Researcher: An arginine sits on one of this target's strands, offering a positive tip for charge pairing and a long stem to lean against. The protein is a translation elongation factor EFTu/EF1A C-terminal domain-containing protein from Hymenobacter, and the binder is an 81-residue helical minibinder.

Target sequence: MKNSETKRLELDFTCSLPEVRLRPGLRTSVWAEDAPEYCTPCEFQQVAGSSAPVRVKVVVLDPDDRITERYVHATFYFGHPGRIVGYGQLVALVGEED

Starting binder: QLSATHKKLMLKILELYLEAVEAWWDRYKSGDGDKKIYDEIRKAFRELTKLLVKGDKASEKELKKAIKKARKALEKFRKSQ

Predicted complex (target, then binder):
């Protein structure tokens, strides 16, 4: 079985830009607060609720395995460096059974 | 204070960054494609990301160099489809 290059993150997310419509399929980038140089593409898959913080599930491209269990409770920023669209605290890395 | 040229180059960096994001997803979702082209897109994305983080501190020379490399990687990706 080929190792997955993706991670599934569950976060408590707050949208910082009112013009951004938070919905499944939204694509942006994500980085841990302490490592903006490791910004990587992500896609929102599940959005539960309508008022911040919103519980979200996000698929992240992480081929270098930079996002590990040590980031649980850490803050992640979403958008791109220079324009933050939101932030969240990591609740869990959600495994995908295969 | 930033020059008009620097601002135009940073907008181009952002444009290419967004194109690289979509190319990265297209390769991943399709499950096929040339690993070398994927690695070039990933490298281009990393260089563009570093310059977005640098922001005003990035030199025009760095910006121009990264734009040239990213365009080449994205052109290869487009032709490989």
């Amino acid at each position: 079985m080929k190792n997955s290059e993706t991670k599934r993150l569950e976060l408590d997310f707050t949208c910082s830009l009112p013009e951004v419509r938070l919905r499944p399929g939204l694509r942006t980038s994500v980085w841990a607060e302490d490592a903006p140089e490791y910004c990587t593409p992500c896609e929102f898959q599940q959005v539960a609720g309508s008022s911040a913080p919103v519980r979200v599930k996000v698929v992240v491209l992480d081929p270098d395995d930079r996002i590990t269990e040590r980031y649980v409770h850490a803050t992640f920023y979403f958008g791109h460096p220079g324009r933050i669209v939101g932030y969240g605290q990591l609740v869990a890395l959600v495994g995908e059974e295969d | 204070q930033l020059s008009a040229t620097h601002k135009k180059l940073m907008l181009k960096i952002l444009e290419l960054y967004l194109e690289a994001v979509e190319a990265w997803w297209d390769r991943y979702k399709s499950g096929d494609g040339d690993k070398k082209i994927y690695d070039e897109i990933r490298k281009a994305f990393r260089e563009l990301t570093k310059l977005l983080v640098k922001g005003d501190k990035a030199s025009e020379k760095e910006l121009k160099k990264a734009i040239k490399k990213a365009r080449k990687a994205l052109e290869k990706f487009r032709k490989s489809q």

How do they meet?

Modeller: Both structures and binding effects are computed here, with a model scoring the interface, and nothing is measured. That arginine is the target's Arg27. The binder's first helix runs past it, from target His80 across Pro41 to Leu61. The second helix covers target Cys39 to Pro41 and nearby loop prolines. Each round is compared with the template, meaning the best design so far.

Researcher: What comes of changing binder Tyr17 to His, in the first helix?

Modeller: It is a predicted gain and becomes the template. Tyr17 hydrogen-bonds to target Ser29 and rests against His80. His17 gives up Ser29 but both touches and hydrogen-bonds to His80, which the smaller polar ring may suit better. Binder Asp26 also gains a salt bridge to Arg27, and Trp25 a hydrogen bond to the target's Cys42 backbone.

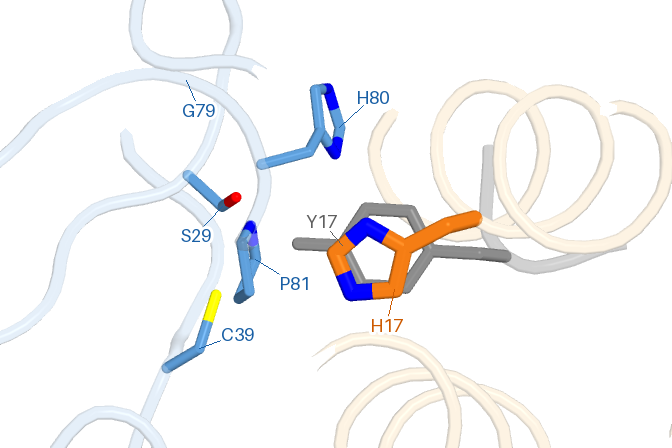
Binder Tyr17 to His near target Ser29 and His80, with the old side chain gray, the new one orange and target residues blue. Dashes in these pictures mark polar contacts in a single prediction; the text goes by what most predictions agree on, which may be fewer bonds.

Researcher: And Leu18 to Glu with Trp25 to Tyr, along the same helix?

Modeller: The pair scores above the template, and both carry forward. Glu18 keeps leucine's contact with target His80 and adds a salt bridge to Arg83. Tyr25 still lies against Arg27, Cys42, Glu43 and Leu61, but leaves Val59 and trades the Cys42 backbone hydrogen bond for one to Glu43. Binder Lys29 loses a salt bridge to Glu43. Either new polar contact could explain the gain.

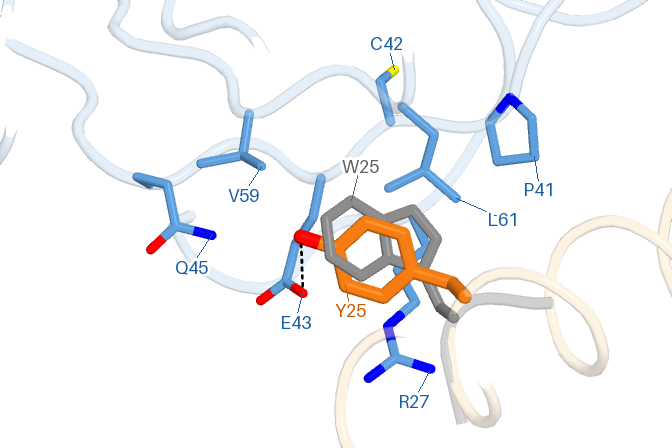
Binder Trp25 to Tyr among target Arg27, Cys42, Glu43 and Leu61.

Researcher: In the second helix, how does Phe45 to Tyr fare?

Modeller: It is a poorer predicted binder, so Phe45 stays. Both rings cover target Cys39, Thr40 and Pro41, and the hydroxyl adds hydrogen bonds to Ser29 and the Thr40 backbone. Those contacts alone don't explain a loss. Perhaps stripping water from the hydroxyl costs more than its bonds repay.

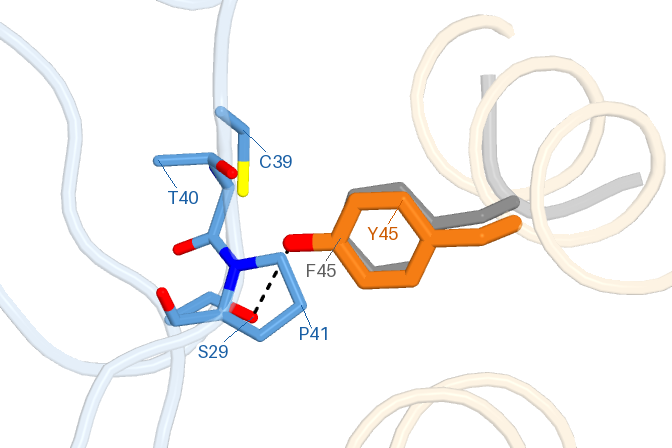
Binder Phe45 to Tyr beside target Ser29, Cys39, Thr40 and Pro41.

Researcher: What about Phe45 to Trp?

Modeller: That brings a large predicted loss and is dropped. Tryptophan covers the same three target residues and reaches Ser29, while binder Trp24 loses contact with target Pro63. The bigger ring may disturb how the neighbouring helix sits.

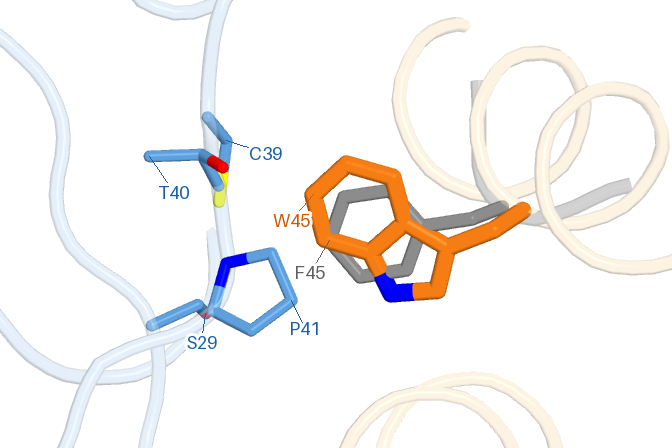
Binder Phe45 to Trp beside target Ser29, Cys39, Thr40 and Pro41.

Researcher: Back in the first helix, what of Leu14 to His with Glu22 to Trp?

Modeller: The variant is inferior by the score, and neither is kept. His14 touches target His80 and Arg83 just as leucine does. Trp22 still leans on Arg27 but cannot form glutamate's salt bridge. Losing that charge pair is a plausible cause, though the two mutations aren't separated.

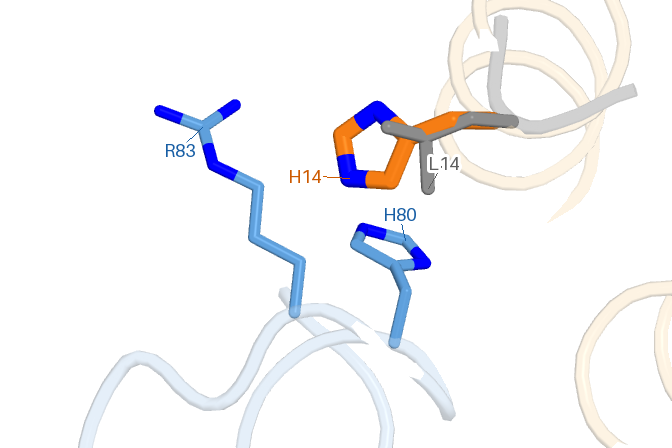
Binder Leu14 to His near target His80 and Arg83.

Researcher: Suppose Val21 goes to Met and Glu22 to Asp?

Modeller: The predicted effect is positive, making this the template. Val21 touches target Thr28 and Pro41, and the longer, flexible methionine also reaches Arg27. Asp22 no longer lies against Arg27 but keeps the salt bridge. Binder Tyr25 exchanges its Cys42 contact for Pro41, and Lys29 regains its pairing with Glu43. Fuller packing with the charge preserved may be what helps.

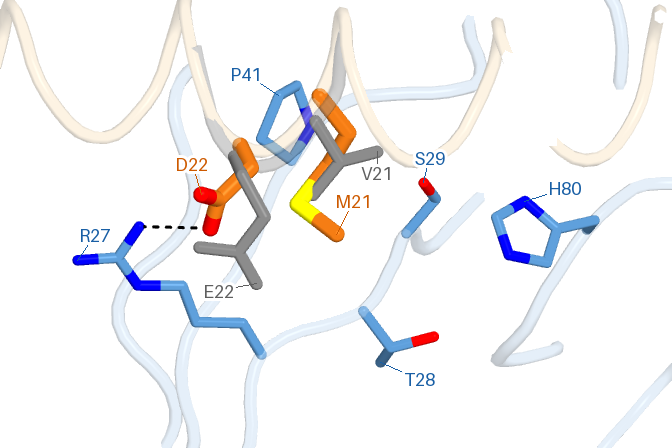
Binder Val21 to Met and Glu22 to Asp near target Arg27, Thr28 and Pro41.

Researcher: What happens with Tyr25 to Glu, Tyr28 to His, Phe45 to Met and Leu52 to Met together?

Modeller: The combination scores far below the template and is discarded. It has no reliable predicted placement, so its contacts are unknown. In the template, Tyr25 spans target Arg27, Pro41, Glu43 and Leu61, Tyr28 meets Asn3, Thr6 and Leu61, Phe45 covers Cys39 to Pro41, and Leu52 touches Pro81. Replacing so much packing at once may be too disruptive, and Glu25 could repel Glu43.

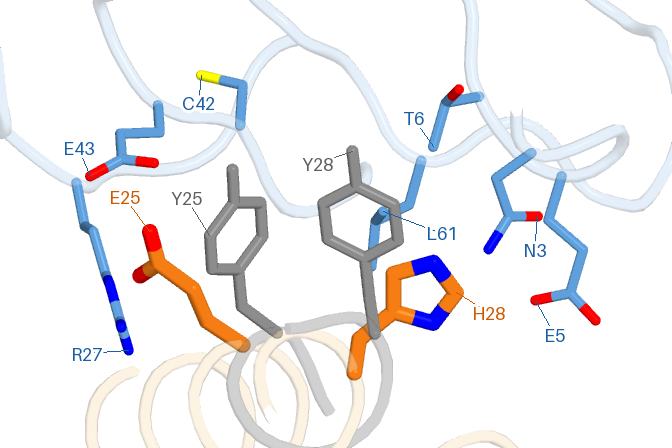
Binder Tyr25 to Glu and Tyr28 to His near target Thr6, Arg27, Glu43 and Leu61, with the variant laid onto the earlier design's pose.

Researcher: And Leu52 to His alone, in the second helix?

Modeller: It is a much poorer predicted binder, so leucine remains. His52 keeps the contact with target Pro81 and adds a hydrogen bond to the Gly82 backbone. Binder Leu14 and His17 gain contacts nearby, but Met21 loses Arg27 and Thr28, and Phe45 loses Cys39. The polar ring seems to favor this edge at the expense of the centre.

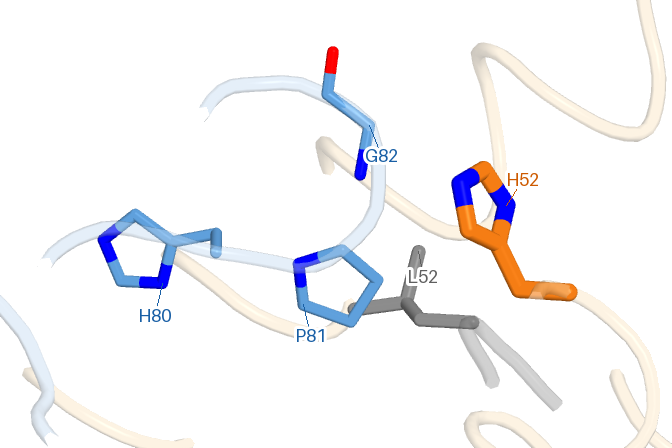
Binder Leu52 to His beside target His80, Pro81 and Gly82.

Researcher: How about Arg42 to Lys with Phe45 to His?

Modeller: Their predicted effect is negative, and the template stands. Either basic residue at 42 only grazes target Pro63. His45 hydrogen-bonds to Ser29 and keeps Cys39 and Thr40, but loses Pro41. Although binder Tyr38 gains a hydrogen bond to target Glu5, I suspect the reduced nonpolar cover at 45 matters more.

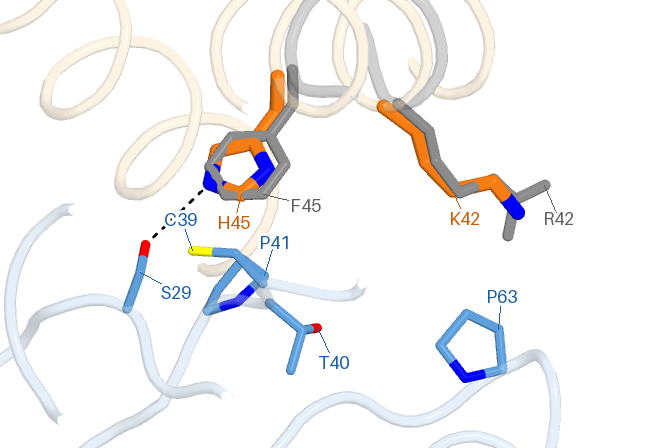
Binder Phe45 to His and Arg42 to Lys near target Ser29, Cys39, Pro41 and Pro63.

Researcher: What do Leu14 to Ile, Glu18 to Ala, Asp22 to Asn and Tyr28 to Trp do as a set?

Modeller: They give a predicted loss, and none carries forward. Ile14 and Trp28 keep their predecessors' target contacts. Ala18 no longer reaches His80, and Asn22 turns the Arg27 salt bridge into a neutral hydrogen bond. This again suggests that charge at 22 is useful, without isolating it.

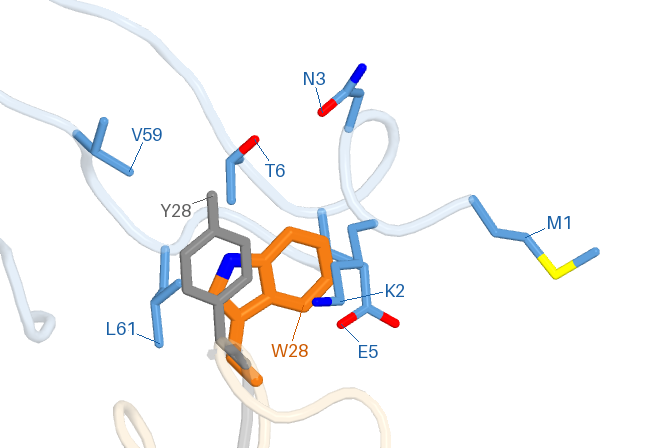
Binder Tyr28 to Trp near target Asn3, Thr6 and Leu61.

Researcher: And Asp26 to Gly with Tyr28 to His?

Modeller: The score is about level, so the template is unchanged. Gly26 gives up a salt bridge to target Arg27, and His28 keeps Thr6 and Leu61 but loses Asn3. Possibly in compensation, binder Asp22 adds a backbone hydrogen bond with Arg27, and Tyr25 reaches Cys42 and Val59.

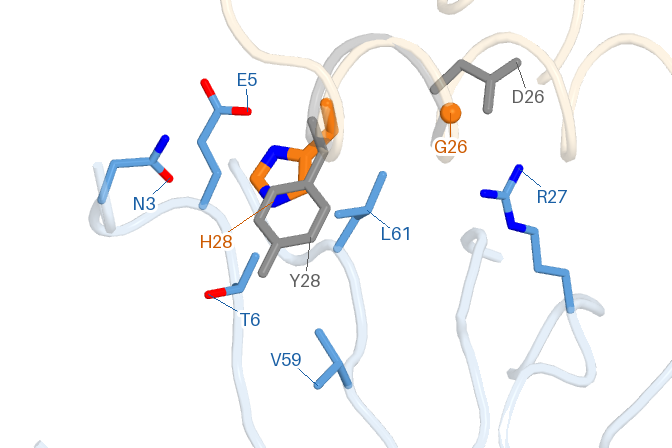
Binder Tyr28 to His and Asp26 to Gly near target Thr6, Arg27 and Leu61.

Researcher: What does Asp26 to Asn do by itself?

Modeller: The predicted effect is neutral, and Asp26 stays. Its salt bridge to target Arg27 becomes a hydrogen bond. With binder Asp22 already pairing with that arginine, a second negative charge appears dispensable.

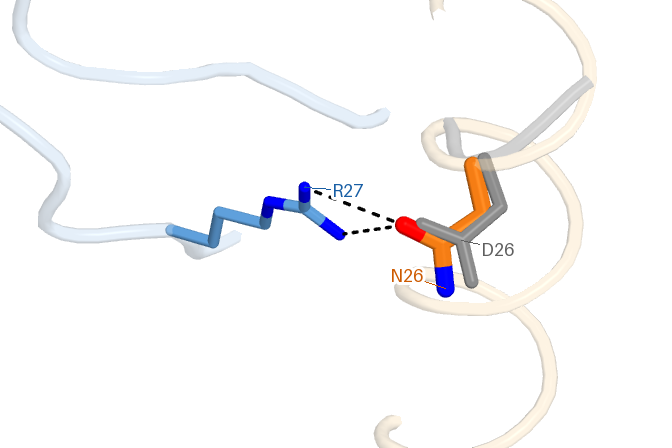
Binder Asp26 to Asn beside target Arg27.

Researcher: Take Glu18 to Leu, Met21 to Phe, Tyr25 to Trp and Leu52 to Ile. What then?

Modeller: That variant is far inferior by the score and is set aside. Phe21 and Trp25 touch more of the target, both adding Cys42, but the tyrosine's hydrogen bond to Glu43 goes. Leu18 and His17 both lose target His80. Ile52 still meets Pro81, while binder Val53 leaves it. Extra central bulk may pry the binder away from that loop, though no single mutation can be blamed.

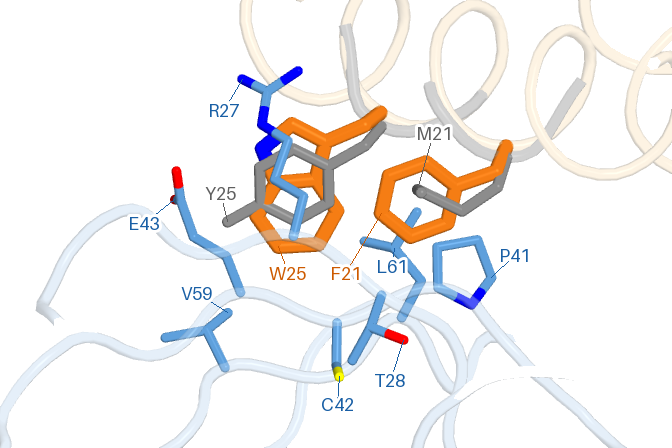
Binder Tyr25 to Trp and Met21 to Phe near target Arg27, Pro41, Cys42 and Glu43.

Researcher: What about Leu14 to Gly, Glu18 to Asp, Tyr28 to Gln and Lys43 to His?

Modeller: This set is superior by the score and becomes the template. Gly14 and Asp18 only brush target His80, while binder Leu52 now reaches it. Gln28 loses Thr6 but keeps Leu61 and hydrogen-bonds to Asn3, a natural pairing of two amides. Position 43, in the second helix, has no lasting target contact either way. His17 loses its hydrogen bond and Lys29 its salt bridge, so the contacts don't clearly account for the gain.

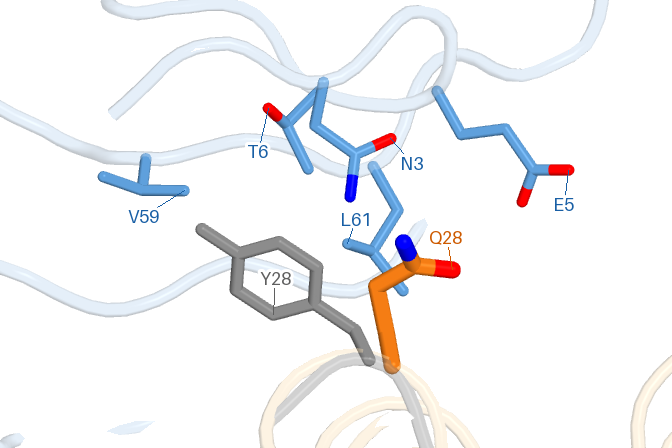
Binder Tyr28 to Gln near target Asn3, Thr6 and Leu61.

Researcher: And Ser30 to Lys, in the first helix?

Modeller: It scores about the same and isn't adopted. Neither side chain makes a persistent contact with the target, which fits the lack of change.

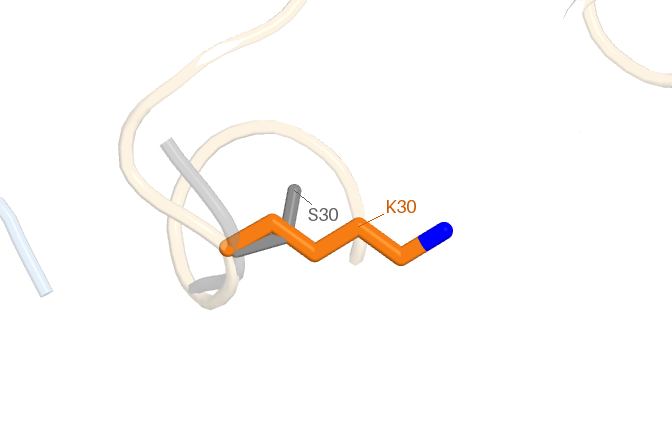
Binder Ser30 to Lys, with no target residue close enough to draw.

Researcher: How does Asp26 to Asn fare alongside Lys76 to Leu?

Modeller: There is no appreciable predicted change, so the template holds. Asn26 again hydrogen-bonds to target Arg27 in place of the salt bridge. Position 76, in the third helix, stays out of steady contact with the target.

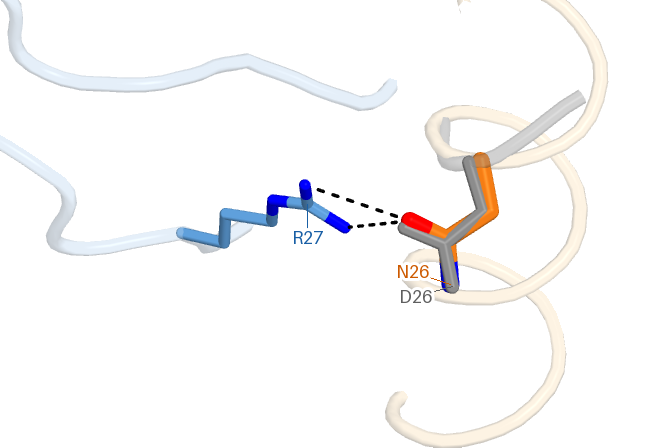
Binder Asp26 to Asn next to target Arg27.

Researcher: Which design comes out best overall?

Modeller: The one carrying Gly14, His17, Asp18, Met21, Asp22, Tyr25, Gln28 and His43. It is a far better predicted binder than the start, with a confidently modelled interface.

Its sequence is: QLSATHKKLMLKIGELHDEAMDAWYDRQKSGDGDKKIYDEIRHAFRELTKLLVKGDKASEKELKKAIKKARKALEKFRKSQ

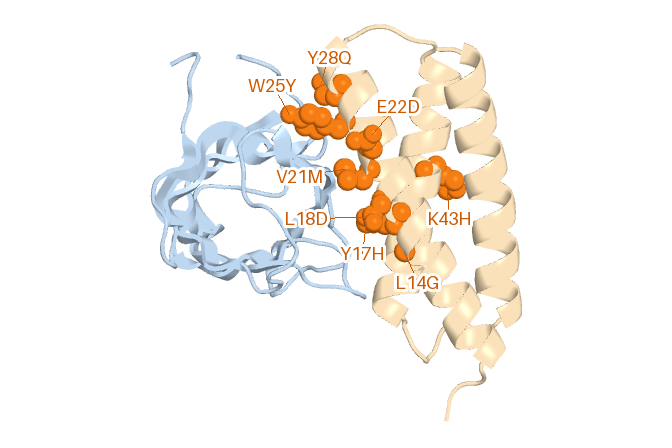
The whole final complex, with the target pale blue, the binder pale orange and side chains that differ from the start as orange spheres.

Researcher: So what does this target want from a binder?

Modeller: The predictions favor a well-fitted nonpolar centre around target Pro41, supplied by binder Met21, Trp24, Tyr25 and Phe45, with Tyr25 also hydrogen-bonding to Glu43. They favor an acid at 22 facing Arg27, while the charge at 26 is optional. At the target's His80 and Pro81 loop, they prefer histidine over tyrosine at 17 and leucine at 52. Position 28 needn't be aromatic, since glutamine can meet Asn3 and Leu61. Support for the choices at 21, 22, 25 and 28 comes only from combined mutations.

The predictions argue against enlarging Phe45 or making it polar, against histidine at 52, and, less certainly, against bulkier rings at 21 and 25 together. Added hydrogen bonds at 45 and 52 come with predicted losses, so preserving the central packing looks more valuable than collecting polar contacts.